Designing a minibinder for a Streptomyces anti-anti-sigma factor

The site on this anti-anti-sigma factor from Streptomyces sp. TLI_171 poses a problem of mixed chemistry. Leucines lie among serine, threonines and glutamates, so a binder must cover greasy patches without stranding polar groups that would otherwise bond to water. Nothing here is measured: all structures and outcomes are computed predictions.

Target: MLVGEEAVVSGHRLKASTRRVGPMVVCSFSGDVVQEAAAVAENVLDKALAEEPAVLGVDLSGVGLFTSTGLNVLIQVRKRAAATEIPLVLIAPSLGVRRVLELTETGFLFPAFDTAEQAVSGLDGLTGGRGAV

Starting binder, 92 residues: SPEEHAEHEEAFVRFHELDQQVDEPLVMEYFAAVDRGDEAEARRLFEEIMAGVDPAVREELARLALILGGRQFPDLPPDERILTLKMGHPAQ

Here is the predicted structure of the unmutated complex.
């Protein structure tokens, strides 16, 4: 299993990298997830989803500004992942991300973990214990 | 409740579909002006933003914003809720 494969994608101050953590593929974002970056963010997530991981992790610890556009990207990718029974989980969502989830009351869509390893442990060995599943 | 969750998700998806007419870069400038206390520029930007939105779409966005954030910001004017929700701007 290849671990630590990364791709950095720059679009209007958004950087992304992708790595594998056991059965999970994790996409890490740094910068702002706004309208100008939506296509880049969605493309990175869709490429990760195409690897057919057991779970798709989205690390948002480096995210500054996160708008309704960013939330829509997460919702749309979550829907596509669900079509192939792949759960989407958040890793270390920043304050800005958590604010948007709270304001829109959509946090129930996204199980959140402090680390990728915790997300893997939370899914391995649990009978459907993926957060808001 | 499952019904409330479905309602919120559906409302957000509809809100996002309609908020395409709301120019996000201008909203970013609007909140930057608000944050620095530039009332005249904030008002100018607000008017420019709303001028780009069809009146019927503006009304529907305001209605959806009440569903999505009305409990958290009961005193915020309807059109301000639209911009606050679009940007995830801290209200307080």
């Amino acid at each position: 299993m290849l671990v630590g494969e990364e791709a950095v994608v720059s679009g209007h101050r958004l950087k992304a990298s992708t790595r594998r953590v056991g059965p999970m593929v994790v996409c890490s974002f740094s910068g702002d997830v706004v309208q100008e970056a939506a296509a880049v963010a969605e493309n990175v997530l869709d490429k990760a989803l195409a690897e057919e991981p057991a779970v798709l992790g989205v690390d948002l610890s480096g995210v500054g500004l996160f708008t309704s556009t960013g939330l829509n990207v997460l919702i749309q990718v979550r829907k596509r992942a669900a079509a192939t029974e792949i759960p989407l989980v958040l890793i270390a969502p920043s304050l800005g991300v958590r604010r948007v989830l709270e304001l829109t009351e959509t946090g129930f869509l996204f199980p959140a973990f402090d680390t990728a390893e915790q997300a893997v442990s939370g899914l391995d060995g649990l009978t459907g214990g993926r957060g808001a599943v | 409740s499952p019904e409330e969750h479905a309602e919120h998700e559906e409302a957000f998806v509809r809100f996002h579909e309609l908020d395409q007419q709301v120019d996000e870069p201008l909203v970013m400038e609007y909140f930057a002006a608000v944050d620095r206390g530039d009332e005249a520029e904030a008002r100018r930007l607000f008017e420019e933003i709303m001028a780009g939105v069809d009146p019927a779409v503006r009304e529907e966005l305001a209605r959806l914003a009440l569903i999505l954030g009305g409990r958290q910001f009961p005193d915020l004017p309807p059109d301000e809720r639209i911009l606050t929700l679009k940007m995830g701007h801290p209200a307080q």

Each candidate makes changes to the best binder so far, the parent sequence, and is compared with it.

Problem: Do L68Y, L85F and K86R together raise affinity?

Solution: No, predicted affinity falls sharply. In the parent sequence, binder Leu68 grazes target Leu103 and Thr104, binder Leu85 rests on Leu103, and the backbone of binder Lys86 hydrogen-bonds to target Ser68. The candidate cannot be placed reliably on the target. Crowding by the larger side chains is possible, but no single change can be blamed.

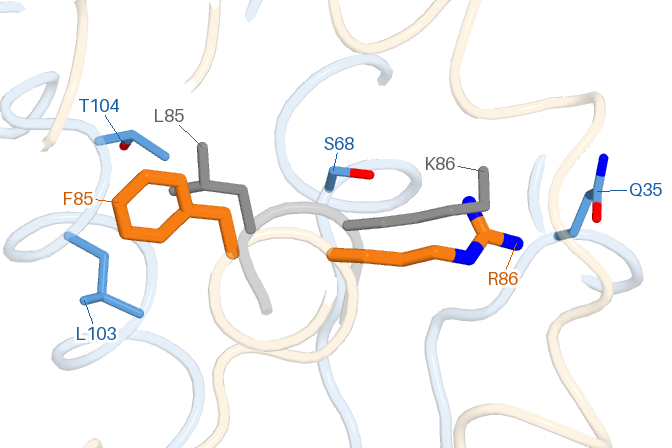
K86R and L85F near target Gln35, Ser68, Leu103 and Thr104, with old side chains gray, new ones orange and target residues blue. Throughout, dashed lines are the polar contacts of just the one model drawn; only those that persist from model to model count as bonds in the text.

Problem: What is the expected effect of H8R with A11L?

Solution: They are expected to enhance binding. In the binder's first helix, His8 hydrogen-bonds to target Glu105. The longer, positive Arg8 forms a salt bridge there, bonds to the target's Thr104 backbone and lies against its Phe108. This probably explains the gain, although Leu11, which makes no lasting contact, could help indirectly. Both changes are kept.

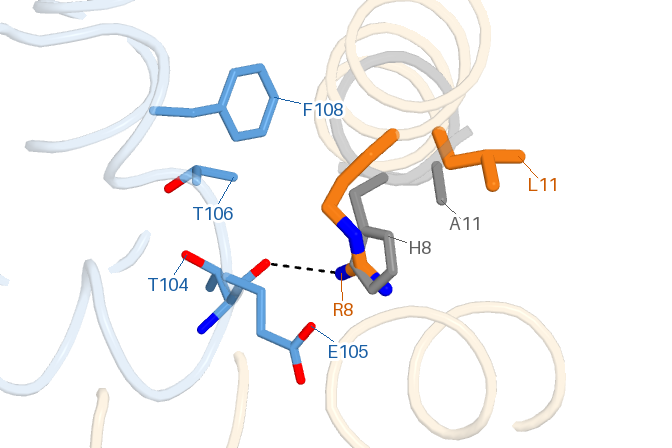
H8R and A11L with target Thr104, Glu105 and Phe108.

Problem: Which way does binding move with V22I, Q72R and R81I?

Solution: Upward, in the prediction, and all three are carried forward. Binder positions 22 and 81 have no steady contact before or after, and Arg72 in helix 4 leans on target Leu103 as Gln72 does. Binder Leu85 even loses its packing on target Thr104, so the contacts leave the gain unexplained.

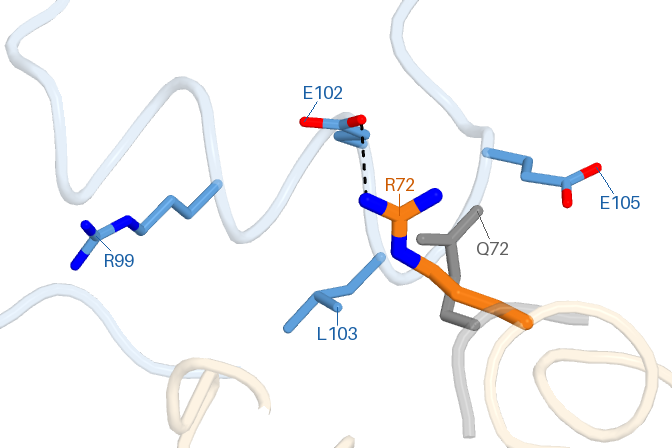
Q72R with target Glu102, Leu103 and Glu105.

Problem: What verdict do R72N and L85I earn?

Solution: Neutral; predicted binding is about flat, and the parent sequence stays. Binder Asn72 trades packing on target Leu103 for a hydrogen bond to its backbone, while binder Ile85 settles against that leucine. Binder Glu24 loses its packing on target Thr67. The gains and losses may cancel.

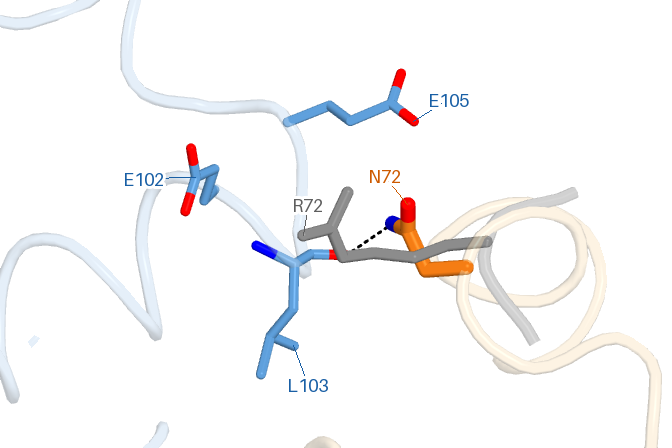
R72N with target Glu102, Leu103 and Glu105.

Problem: Do E24Q and K86R impair binding?

Solution: Yes, severely, according to the prediction. Glu24 in binder helix 2 hydrogen-bonds to target Thr67, Thr69 and the Gln35 backbone; Gln24 retains only the Thr67 bond. A charged carboxylate plausibly suits this cluster of donors better than an amide does. However, binder Arg86 also reaches in to bond with Gln35 and Thr69, and may compete for them.

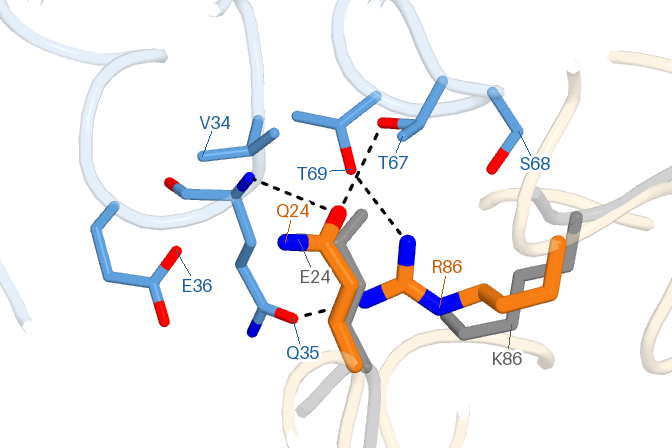
E24Q and K86R with target Gln35, Thr67, Ser68 and Thr69.

Problem: Is F12I with H16L a gain-of-affinity combination?

Solution: Yes, predicted affinity improves, and both changes enter the parent sequence. In helix 1, binder Phe12 spans target Ser68, Leu71, Asn72, Ile75 and Thr104, whereas the smaller Ile12 sits on Thr104 and Thr106. Binder Leu16 keeps the histidine's contacts with Ser68 and Asn72 and exchanges target Thr69 for Leu71. The two aliphatic side chains may share this partly greasy surface more comfortably. Binder Ile22 also gains a backbone hydrogen bond to target Gln35.

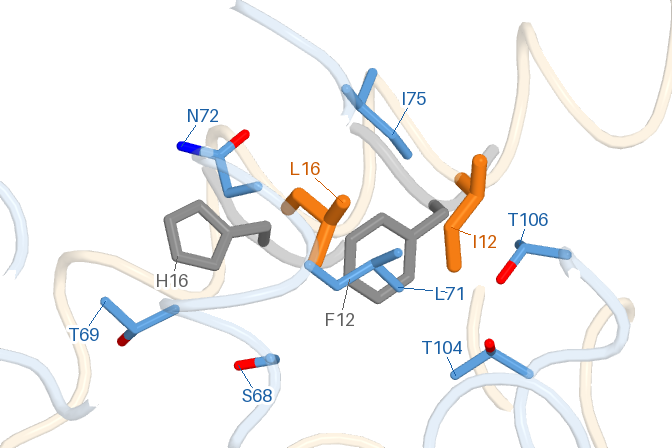
F12I and H16L with target Ser68, Leu71, Asn72, Thr104 and Thr106.

Problem: In brief, what should E24D, M28R and M87F do to binding?

Solution: They are expected to diminish it. The shorter binder Asp24 preserves the hydrogen bonds but no longer touches target Val34. Binder Met28 covers target His12, Val34 and Leu65, while Arg28 reaches only Leu65. Binder position 87 shifts from target Thr67 to Leu65. Uncovering the hydrophobic Val34 may contribute to the loss.

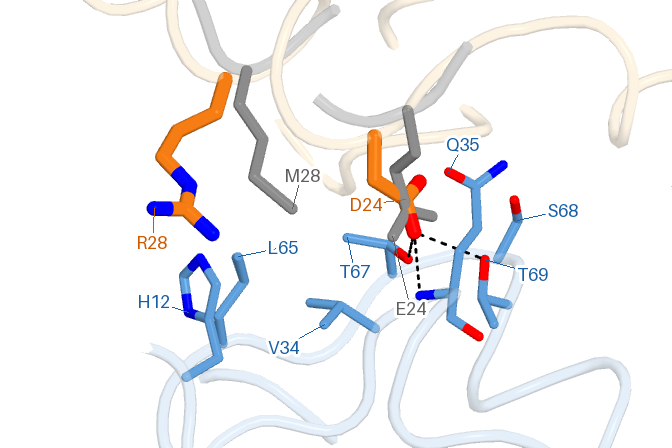
E24D and M28R with target His12, Val34, Leu65 and Thr67.

Problem: In which direction do I12V, L16F and L85Y take binding?

Solution: Nowhere; predicted binding stays about level. Binder Val12 lets go of target Thr104, but binder Phe16 spreads onto both Thr104 and target Ile75, and binder Tyr85 also meets Thr104. The larger rings seem to fill in for the smaller valine. The parent sequence stands.

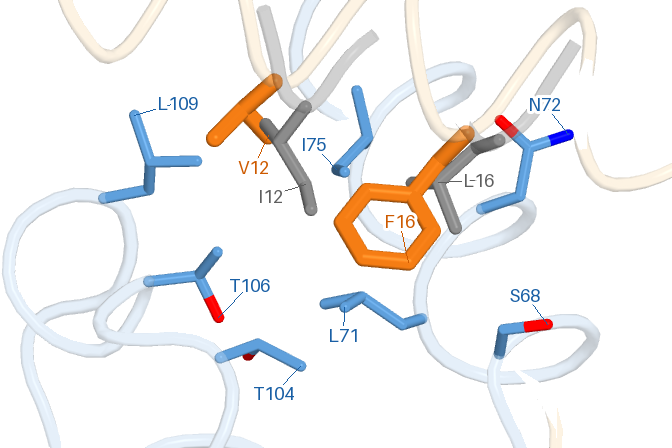
L16F and I12V with target Leu71, Ile75, Thr104 and Thr106.

Problem: What is the verdict on V13E, P25G and M87Y?

Solution: Neutral, with predicted binding little altered, so none is kept. Binder Glu13 gains a salt bridge to target Lys79, Gly25 gives up the proline's faint contacts, and Tyr87 moves from target Thr67 to Leu65. Binder Ile22 loses its bond to target Gln35. The new salt bridge may be offset, or worth little so close to water.

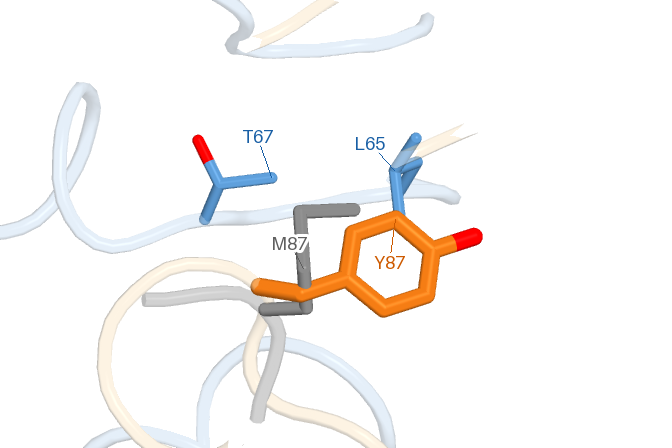
M87Y with target Leu65 and Thr67.

Problem: Is binding impaired by E24H and R72Y?

Solution: Yes, predicted binding drops steeply. Binder His24 merely touches target Thr67, with all of the glutamate's hydrogen bonds gone. Binder Tyr72 leaves target Glu102 and Leu103 for Glu105, and binder Ile22 and Met28 lose contacts too. The broken network around position 24 is the likelier cause, though it is not tested alone.

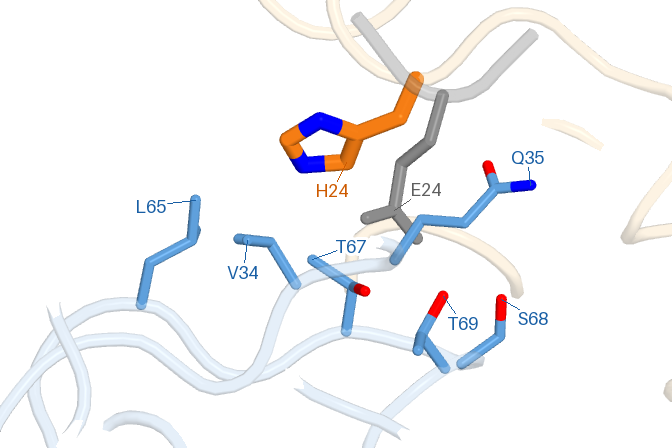
E24H with target Val34, Gln35, Thr67 and Thr69.

Problem: Do L16F, M28F and K86E bring a gain in affinity?

Solution: No, they greatly reduce predicted affinity. Binder Phe16 adds target Ile75, Phe28 loses target His12 and Val34, and Glu86 bonds to target Ser68 while retaining the backbone links. Phe16 is tolerated earlier, though beside the smaller Val12. Crowding, lost packing or an extra acid on an already acidic target could each be responsible.

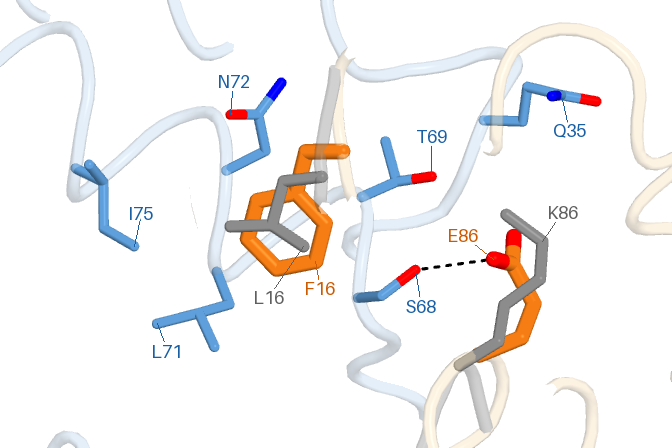
L16F and K86E with target Ser68, Leu71, Asn72 and Ile75.

Problem: What effect is expected from R8F and E9S?

Solution: Binding is expected to weaken. Binder Phe8 still touches target Thr104 and Glu105 but offers neither charge nor a side-chain hydrogen bond. Binder Ser9 gives up the salt bridge from Glu9 to target Arg78 and only brushes target Leu109. Losing both charge pairs is a reasonable explanation.

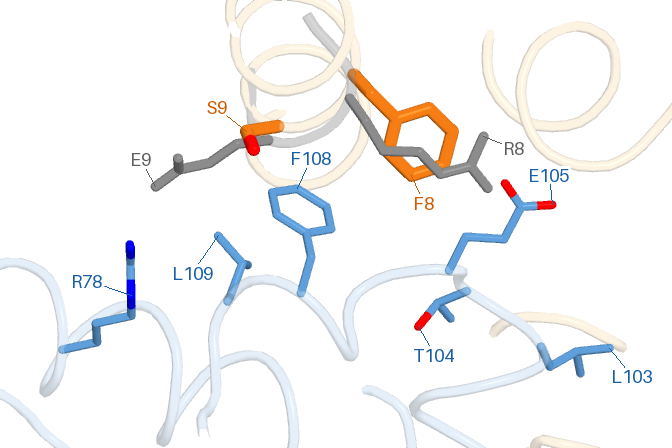
R8F and E9S with target Arg78, Glu105, Phe108 and Leu109.

Problem: Where does binding go with E9A, D19E and E24T?

Solution: Far downward in the prediction, which finds no dependable bound arrangement. The changes alter three polar anchors at once: binder Glu9 to target Arg78, binder Asp19 to target Ser68, and binder Glu24 to target Gln35, Thr67 and Thr69. Their separate costs cannot be told apart.

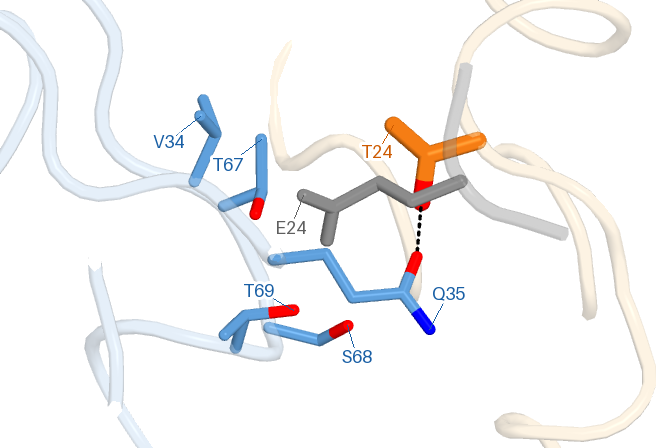
E24T with target Gln35, Thr67 and Thr69.

Problem: How would you judge R8P, L16M and K86R?

Solution: Strongly unfavourable for predicted binding. Binder Pro8 retains only target Phe108 and, as proline tends to, may distort helix 1. Binder Met16 matches the leucine's contacts, while Arg86 adds hydrogen bonds to target Ser68 and Thr69. Arg86 has now appeared in three poor candidates, but always alongside other suspects.

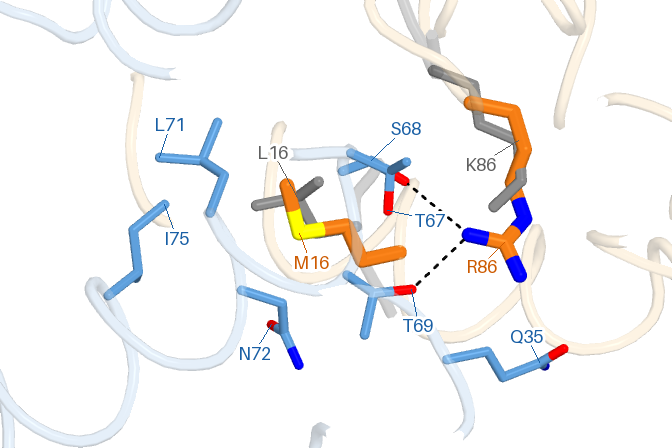
K86R and L16M with target Ser68, Thr69, Leu71 and Asn72.

Problem: Do R8H, M28R and R72Q harm binding?

Solution: No; predicted binding is left essentially intact, and the parent sequence is retained. Binder His8 lacks the salt bridge but bonds to the backbone of target Thr104 and Glu105. Binder Arg28 leaves target Val34, yet here bonds to target His12 and pairs with Glu36, which may compensate. Binder Gln72 bonds to the backbone of target Leu103 instead of Glu102.

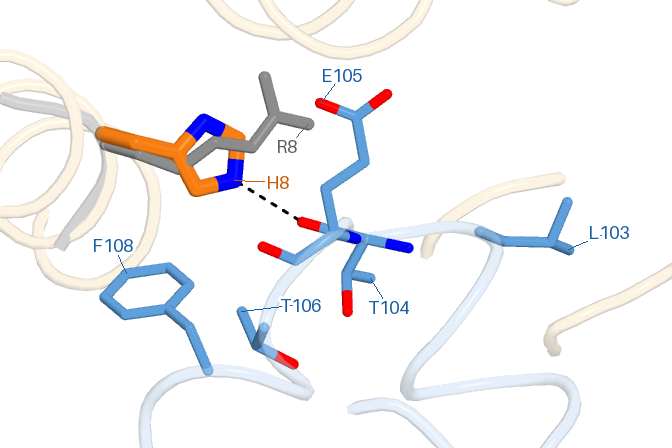
R8H with target Thr104, Glu105 and Phe108.

Problem: Are K86S and P90E gain-of-affinity changes?

Solution: No, predicted affinity is about the same, and neither is kept. Binder Ser86 loses the lysine's packing on target Ser68 but preserves the backbone hydrogen bonds, suggesting that a long side chain is dispensable here. Glu90, in a binder loop, only skims target Arg99 and Leu103.

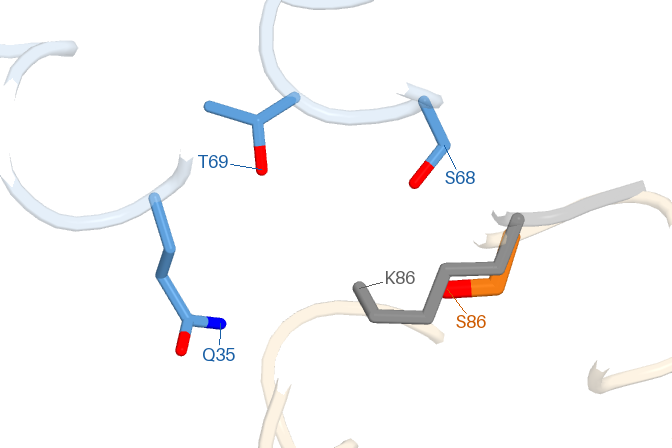
K86S with target Gln35, Ser68 and Thr69.

The best design carries H8R, A11L, F12I, H16L, V22I, Q72R and R81I. It has a confidently modelled interface and is predicted to bind far better than the starting binder.

Final binder: SPEEHAEREELIVRFLELDQQIDEPLVMEYFAAVDRGDEAEARRLFEEIMAGVDPAVREELARLALILGGRRFPDLPPDEIILTLKMGHPAQ

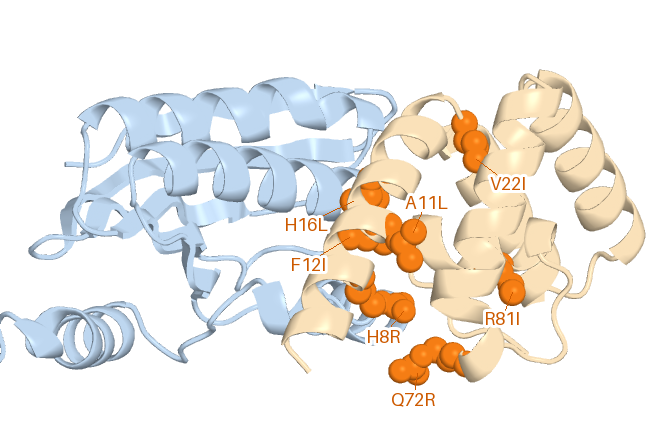
The final complex, with the target pale blue, the binder pale orange and side chains that differ from the start as orange spheres.

What does this target want from a binder? The predictions favor glutamate at binder position 24, bonded to target Gln35, Thr67 and Thr69; every candidate replacing it fares worse, although each carries other changes. They favor hydrophobic side chains at binder positions 12 and 16, such as isoleucine and leucine, over the target surface from Leu71 to Thr106. Binder position 8 suits a hydrogen-bond donor, arginine or histidine, facing target Thr104 and Glu105.

The best design also keeps binder Glu9 against target Arg78, Asp19 and the backbone of residue 86 against target Ser68, and Met28 over target Val34 and Leu65. Binder position 72 accepts several polar side chains beside target Leu103. With the caution that no change is tested alone, the predictions argue against proline or phenylalanine at binder position 8, stripping the acid from position 9, and arginine or glutamate at position 86.